The target was a STAS domain-containing protein from Rhodospirillales.

Target sequence: MEIKDNNGRLEVELPGIVDLIAAGELRDLMLDALAKDSAADLILRGQAVDRICTAAIQVILAGVPAFRTAARRLEIEDATHMLEASFRQLGLGEDFDNFLVIA

Starting nanobody, numbered sequentially along the chain: EVQLQESGGGLVQAGGSLRLSCAASGSIFNSSLLGWYRQAPGKQREVVAVITYFGSTKYVDSVKGRFTISRDNAKNTVYLQMNSLKPEDTAVYYCNVAKGYRSRDDEWGKGTLVTVSS

Predicted starting complex, target first:
Amino acid sequence: MEIKDNNGRLEVELPGIVDLIAAGELRDLMLDALAKDSAADLILRGQAVDRICTAAIQVILAGVPAFRTAARRLEIEDATHMLEASFRQLGLGEDFDNFLVIA
Amino acid sequence: EVQLQESGGGLVQAGGSLRLSCAASGSIFNSSLLGWYRQAPGKQREVVAVITYFGSTKYVDSVKGRFTISRDNAKNTVYLQMNSLKPEDTAVYYCNVAKGYRSRDDEWGKGTLVTVSS
């Protein structure tokens, strides 16, 4: 995984299997993004996700207040229904729904 | 690949109802978030409603209480039930992957025209 700057948006493509190693990489990428002198939001691209572990979901949820404190947003785009199912199976359906934005 | 077919539009009097349907390809329907959008003449396309794979919904304020989005995952279809229609609802209606913040502009269907007369 790596951060890509796409027209002023920082993007990370989540892999098909977001395991414990991927969760650690994602946390490190989020910390790197927060350390930059930038107001850019971080976008997690979820179109490839087939499975995601609990630790990775916890990393994502911990990122929400961290980015908000920096006046930035952490967003999920192109989530698969597998990614949604993983949140709901943990009782985190409302947390998943908070990534929905109607603008 | 992206294939979207909107249907169910037409001419209706104010206060009337219409039900829009959208048949989506399997790859698109695997997306958690789908939505309905509309574009009135001379205006930018706007989101109307979004729905997740498991049925959570959100609506733009101007349609709350009047429109209902639903999906049938077995049929790869998303619906928009529009009640108490107003002339300001006149637009071409589109379905798409509601990646939430933007759909990709080059992946729109032809849409279905809804005309609401007074």

All structures and binding changes described here were computed, and none was measured experimentally.

Y53I, in CDR2 of the nanobody, sharply reduced predicted binding. The tyrosine had rested against target H81, with its backbone hydrogen-bonded to target E84 on the same helix. The mutant could not be placed reliably on the target, suggesting that a branched aliphatic side chain was a poor substitute for the ring beside the histidine.

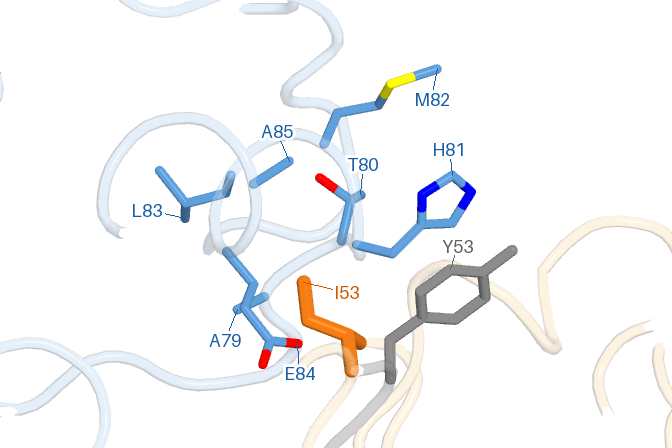
Y53I laid onto the parent's pose near target H81 and E84, with the old side chain in gray, the new one in orange and target residues in blue. In every panel, a dashed line is a polar contact in that particular model; the text follows the consensus of the predictions, so the two can differ.

L33A, in CDR1, improved predicted binding. The leucine had packed against target L100, which the alanine hardly reached. Elsewhere, binder Y101 gained a hydrogen bond and packing with target R73, while framework V47 lost contact with target A103. Removing bulk may have let the nanobody settle differently against the target. L33A was carried into the parent sequence.

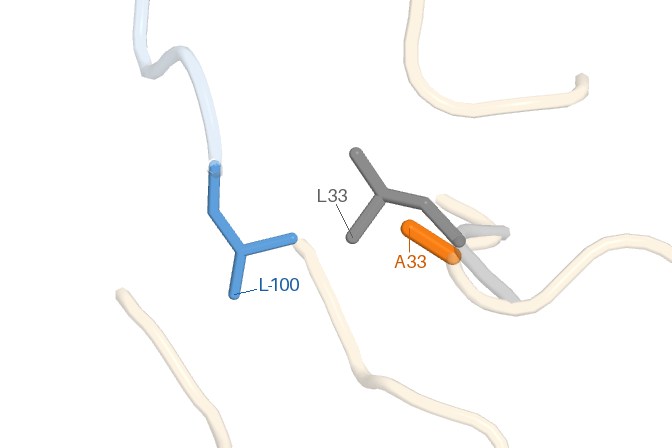
L33A beside target L100.

With D105N, in CDR3, predicted binding was essentially unchanged. Neither the aspartate nor its neutral counterpart made a lasting contact with the target. Binder V47 regained its contact with target A103, and binder Y101 lost its hydrogen bond to target R73. The mutation was not kept in this background.

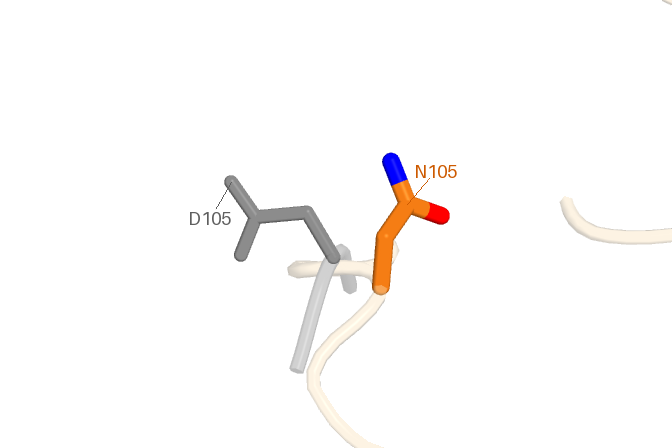
D105N, with no target residue close enough to be drawn.

S32H, in CDR1, caused a large reduction in predicted binding and left no dependable model of the complex. The serine had formed a backbone-to-backbone hydrogen bond with target A79, packed against A79 and F96, and hydrogen-bonded to E84. An imidazole ring was probably too large for a site where the two backbones came so close.

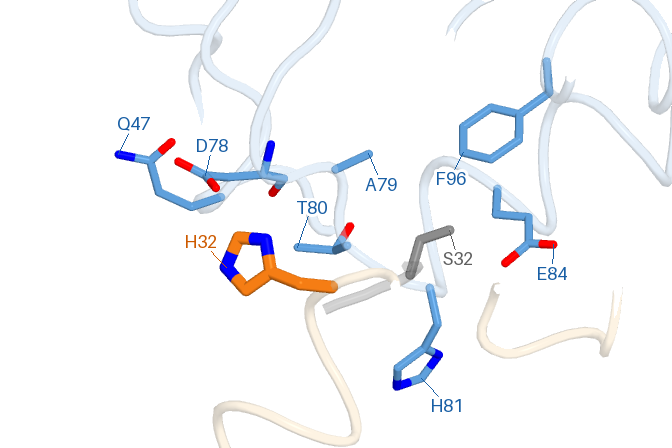
S32H laid onto the parent's pose among target A79, H81, E84 and F96.

Predicted binding was improved in the CDR1 double mutant F29S/S31I. Position 29 only grazed target H81 as either residue. S31 had made marginal contact with target A79, T80 and H81, whereas I31 packed against the loop residues Q47 and D78. Binder S32 shifted its packing from target A79 to H81, and the backbone of binder F54 gained a hydrogen bond to target E84. Less favorably, binder Y101 lost its hydrogen bond to target R73, and binder R104 approached the similarly charged target R9. The isoleucine's new packing was a plausible source of the gain, but neither mutation was tested alone. Both joined L33A in the parent sequence.

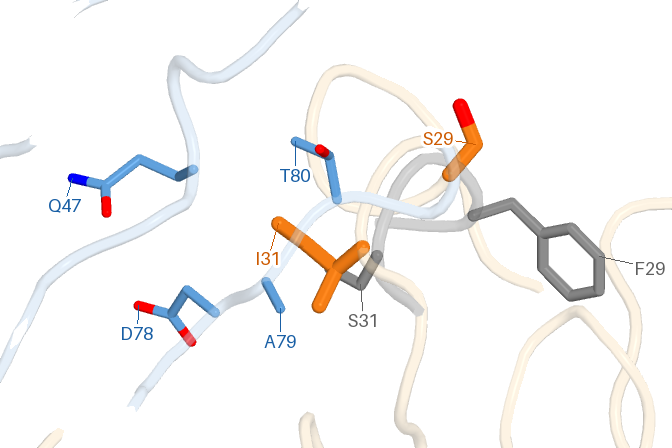
F29S/S31I near target Q47, D78, A79 and T80.

Y53K/Y101W greatly reduced predicted binding. In the parent, Y53 lay against target H81 and the CDR3 residue Y101 against target R73, but the mutant had no reliable binding mode from which to read new contacts. Losing the ring at position 53 may have been sufficient, as with Y53I, so the effect of the larger tryptophan remained unknown.

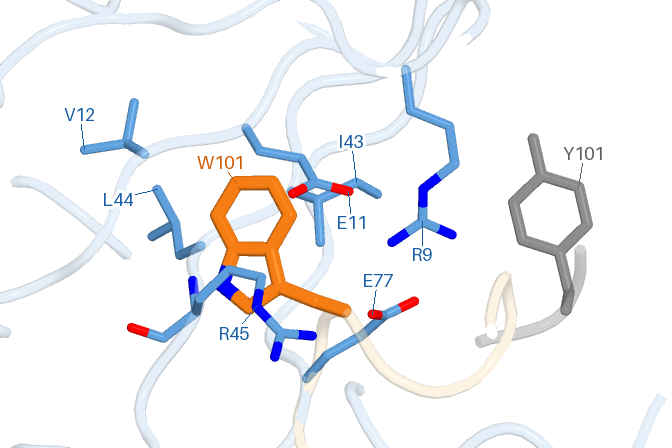
Y101W from the double mutant, laid onto the parent's pose near target R9, E11, R45 and E77.

For S56R/V97N, predicted binding was reduced. S56, in CDR2, had hydrogen-bonded to both R88 and D97 of the target. The arginine packed against D97 and formed a salt bridge with it, but no longer bonded to R88. In CDR3, N97 hydrogen-bonded to target D78, which the valine had scarcely contacted, while the backbone bond from binder F54 to target E84 disappeared. A small hydroxyl may have suited the oppositely charged R88 and D97 better than a long cation, although the two mutations were not separated.

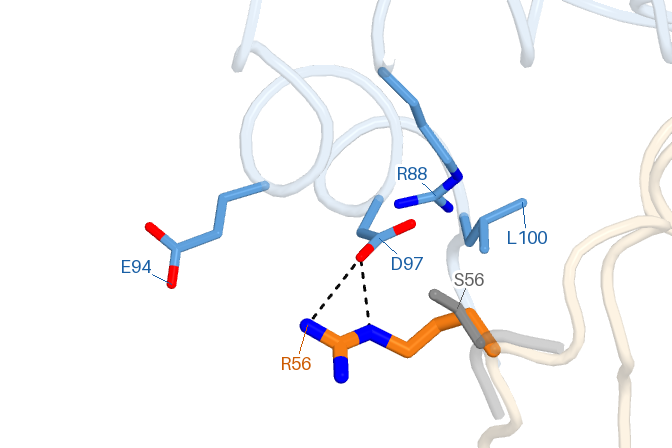
S56R from the double mutant, near target R88, E94, D97 and L100.

The CDR2 pair Y53L/Y59R reduced predicted binding severely, and the position of the nanobody became uncertain. Y59 had made only glancing contact with target I102, whereas Y53 had been seated on target H81. Replacement of Y53 was therefore the likelier cause, though a contribution from the new charge at position 59 could not be excluded.

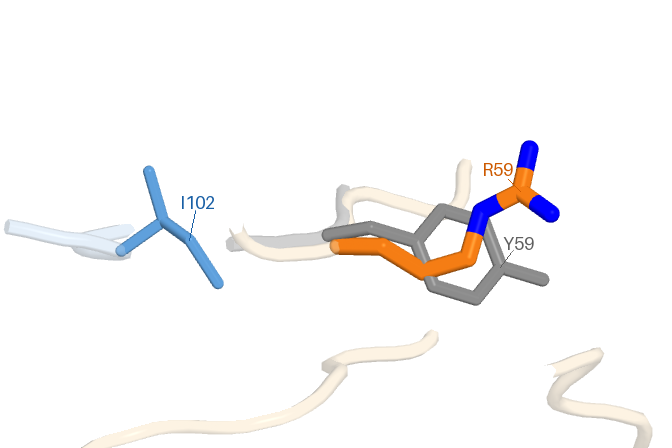
Y59R from the double mutant, laid onto the parent's pose beside target I102.

Y101G left predicted binding about the same. The tyrosine had packed against R73 on a target strand, and the glycine made no persistent contact. Binder S32 also lost its packing on target H81, while binder R104 moved away from target R9. Either the ring contributed little, or relief of that charge repulsion offset its loss. The parent sequence retained Y101.

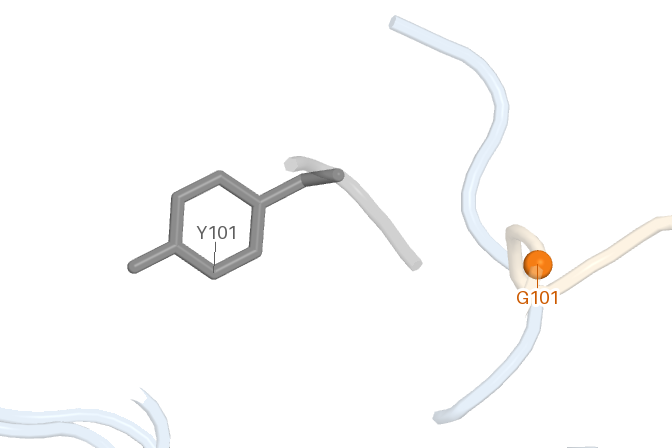
Y101G, with the parent laid onto the mutant's pose and no target residue close enough to be drawn.

A large reduction in predicted binding followed Y53R, for which no trustworthy complex was obtained. Arginine can stack on rings and might have paired with target E84, yet it did not replace the tyrosine at target H81. With no accompanying mutation, this mutant showed that a long, positively charged side chain was poorly tolerated here.

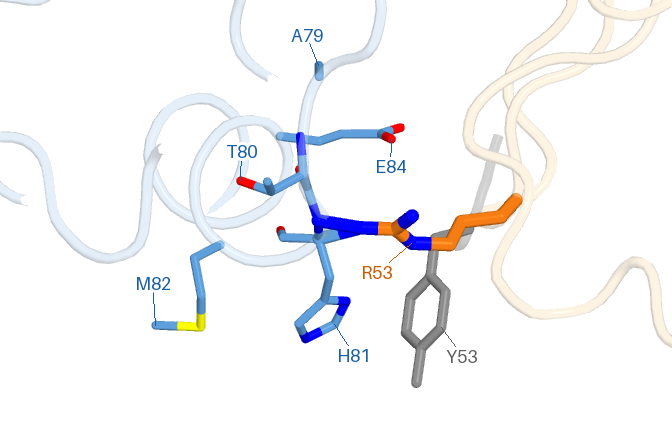
Y53R near target A79, T80, H81 and E84.

K58S, in CDR2, also reduced predicted binding greatly. The lysine had packed against target L100 and I102 while hydrogen-bonding to the backbone of target D97, a combination suited to its long aliphatic stem and terminal amine. Serine was presumably too short for either role, and the mutant had no well-defined placement.

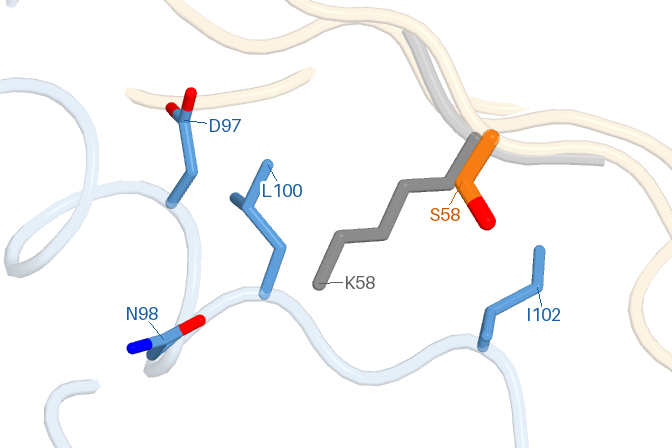
K58S laid onto the parent's pose near target D97, N98, L100 and I102.

Predicted binding was strongly reduced by F54N/G100W. In CDR2, F54 had covered E84, A85 and R88 on the target helix, whereas the asparagine kept only the R88 packing and the backbone bond to E84. In CDR3, the glycine had been at the edge of contact with target E77 and V101. The tryptophan packed against target I43, R73, E75, E77 and V101 and hydrogen-bonded to D41 and, through its backbone, to E77. CDR1 also rearranged: binder I31 left target Q47 and D78, S32 moved from H81 to A79 and T80, and N30 met T80. The broad new contact surface did not compensate, but the loss could not be assigned to either mutation alone.

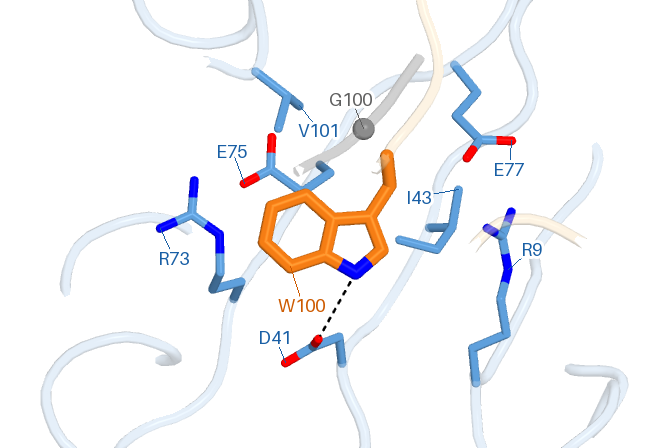
G100W from the double mutant, among target D41, I43, R73, E75, E77 and V101.

T52R, in CDR2, produced a steep reduction in predicted binding. The threonine had hydrogen-bonded to target E84 and packed against E84 and L100. The arginine formed salt bridges with target E84 and D97 and packed against D97 and L100, but brought its charge close to target R88. Binder V97 gained contact with target D78, while I31 and S32 shifted as in the preceding mutant. Repulsion and added bulk probably outweighed the salt bridges.

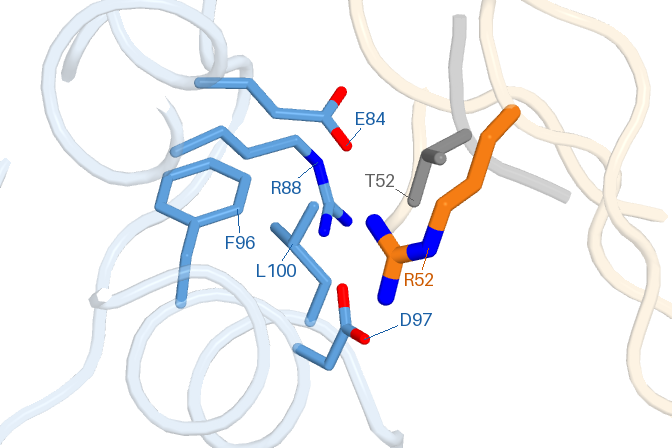
T52R among target E84, R88, F96, D97 and L100.

T52S made no appreciable difference to predicted binding. Serine preserved the hydrogen bond to target E84 but lacked the threonine's packing against E84 and L100. Binder S32 also stopped packing against E84, and binder K99 gained contact with target E77. Together with T52R, this suggested that a small hydroxyl side chain was what mattered and that the methyl group was dispensable. T52 stayed in the parent sequence.

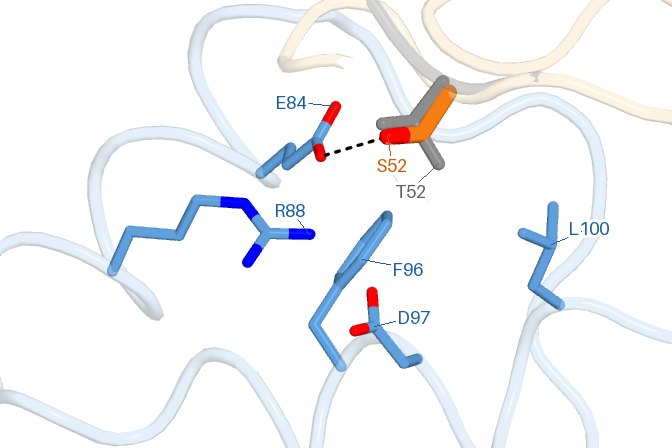
T52S among target E84, R88, F96, D97 and L100.

In the Y53W/K58L mutant, predicted binding was heavily reduced and no reliable arrangement of the two proteins emerged. Tryptophan kept an aromatic ring at the position facing target H81, but a larger one. Leucine offered a hydrophobic surface for target L100 and I102, but could not reproduce the lysine's hydrogen bond to the D97 backbone. Both positions had already proved sensitive, so either mutation could have been responsible.

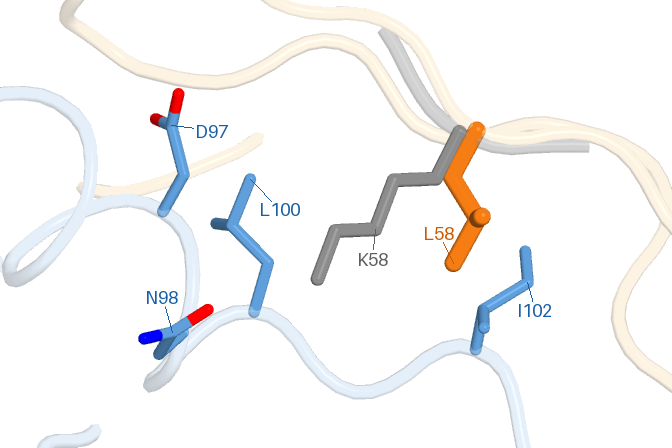
K58L from the double mutant, laid onto the parent's pose near target D97, L100 and I102.

Y53S reduced predicted binding, though less than the earlier mutations at this position. The serine kept the packing against target H81 and the backbone bond to E84, and added hydrogen bonds to both residues. Binder V50 gained contact with target L100, but I31 again left Q47 and D78, and S32 moved from H81 to A79 and T80. The new hydrogen bonds may have partly made up for the missing ring.

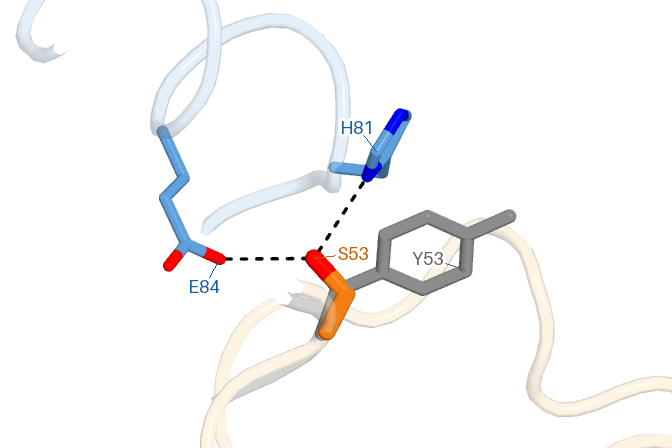
Y53S beside target H81 and E84.

With Y53D, the reduction in predicted binding was large. The aspartate made only faint contact with target H81 and E84, in place of the tyrosine's packing and backbone bond. Binder S32 and F54 both lost hydrogen bonds to E84, and S32 no longer packed against H81. Repulsion between the aspartate and E84 probably disturbed the network around that glutamate.

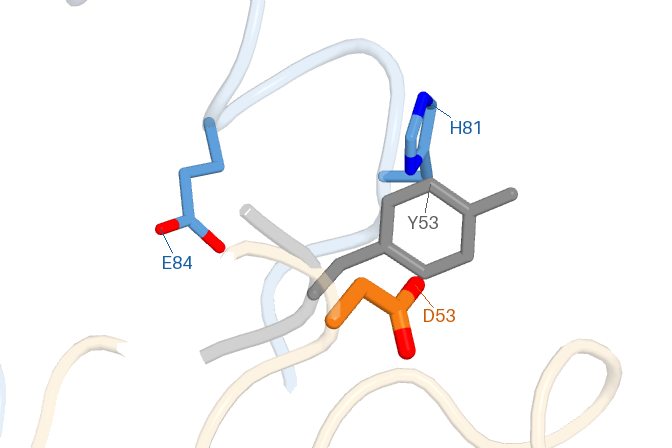
Y53D beside target H81 and E84.

D105N, tested again in the parent that now carried F29S/S31I, improved predicted binding. As before, neither residue at position 105 contacted the target consistently, so the contacts did not explain the gain. Because the same mutation had been neutral earlier, its benefit may have depended on the background or reflected variation between predictions. It was carried forward.

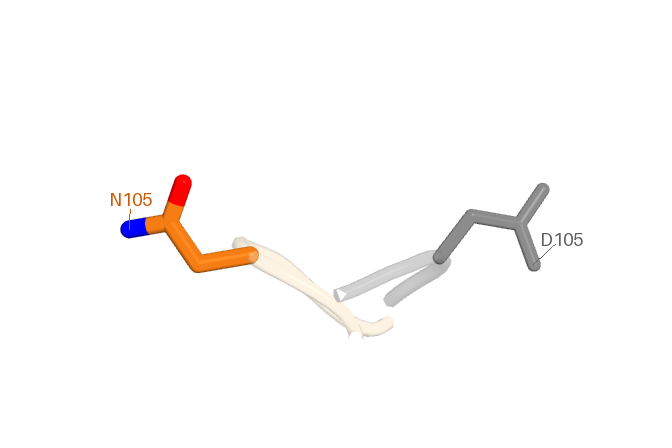
D105N, with the parent laid onto the mutant's pose and no target residue close enough to be drawn.

The best design was thus F29S/S31I/L33A/D105N. Its predicted binding was greatly improved over that of the starting nanobody, and its interface was modelled with confidence.

Final sequence: EVQLQESGGGLVQAGGSLRLSCAASGSISNISALGWYRQAPGKQREVVAVITYFGSTKYVDSVKGRFTISRDNAKNTVYLQMNSLKPEDTAVYYCNVAKGYRSRNDEWGKGTLVTVSS

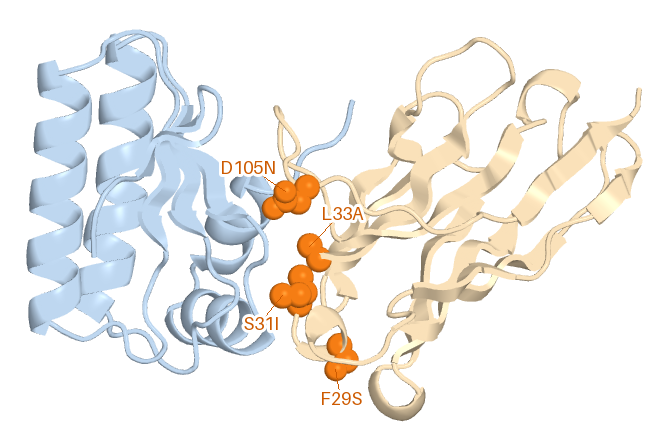
The final complex, with the target in pale blue, the nanobody in pale orange and the side chains that differ from the start as orange spheres.

Overall, the predictions favored a binder built around the target helix bearing H81 and E84. In CDR2, they favored a small hydroxyl residue at position 52 to bond with E84, tyrosine at 53 against H81, and a lysine at 58 that lay across L100 and I102 and reached the D97 backbone. Phenylalanine at 54, covering the helix as far as R88, and serine at 56, bonded to D97, also appeared worth keeping, though each was replaced only in a double mutant.

In CDR1, the preferred arrangement had backbone hydrogen bonds from N30 and S32 to target H81 and A79, with S32 also bonded to E84. It included a small alanine at 33 and an isoleucine at 31 against target Q47 and D78, the latter introduced together with S29. CDR3 seemed less constrained. In the final model, its Y101 packed against target R73, E75 and V101, R102 bonded to the target backbone at N7 and G8, and R104 formed a salt bridge with E11, but Y101 had earlier been removed without a predicted cost and neither arginine was mutated.

The predictions disfavored bulky residues at binder positions 32 and 52, shortening of K58, and every tested replacement of Y53, including a negative charge next to target E84. They also argued against arginine near target R88, where new salt bridges did not make up for disturbing the existing fit.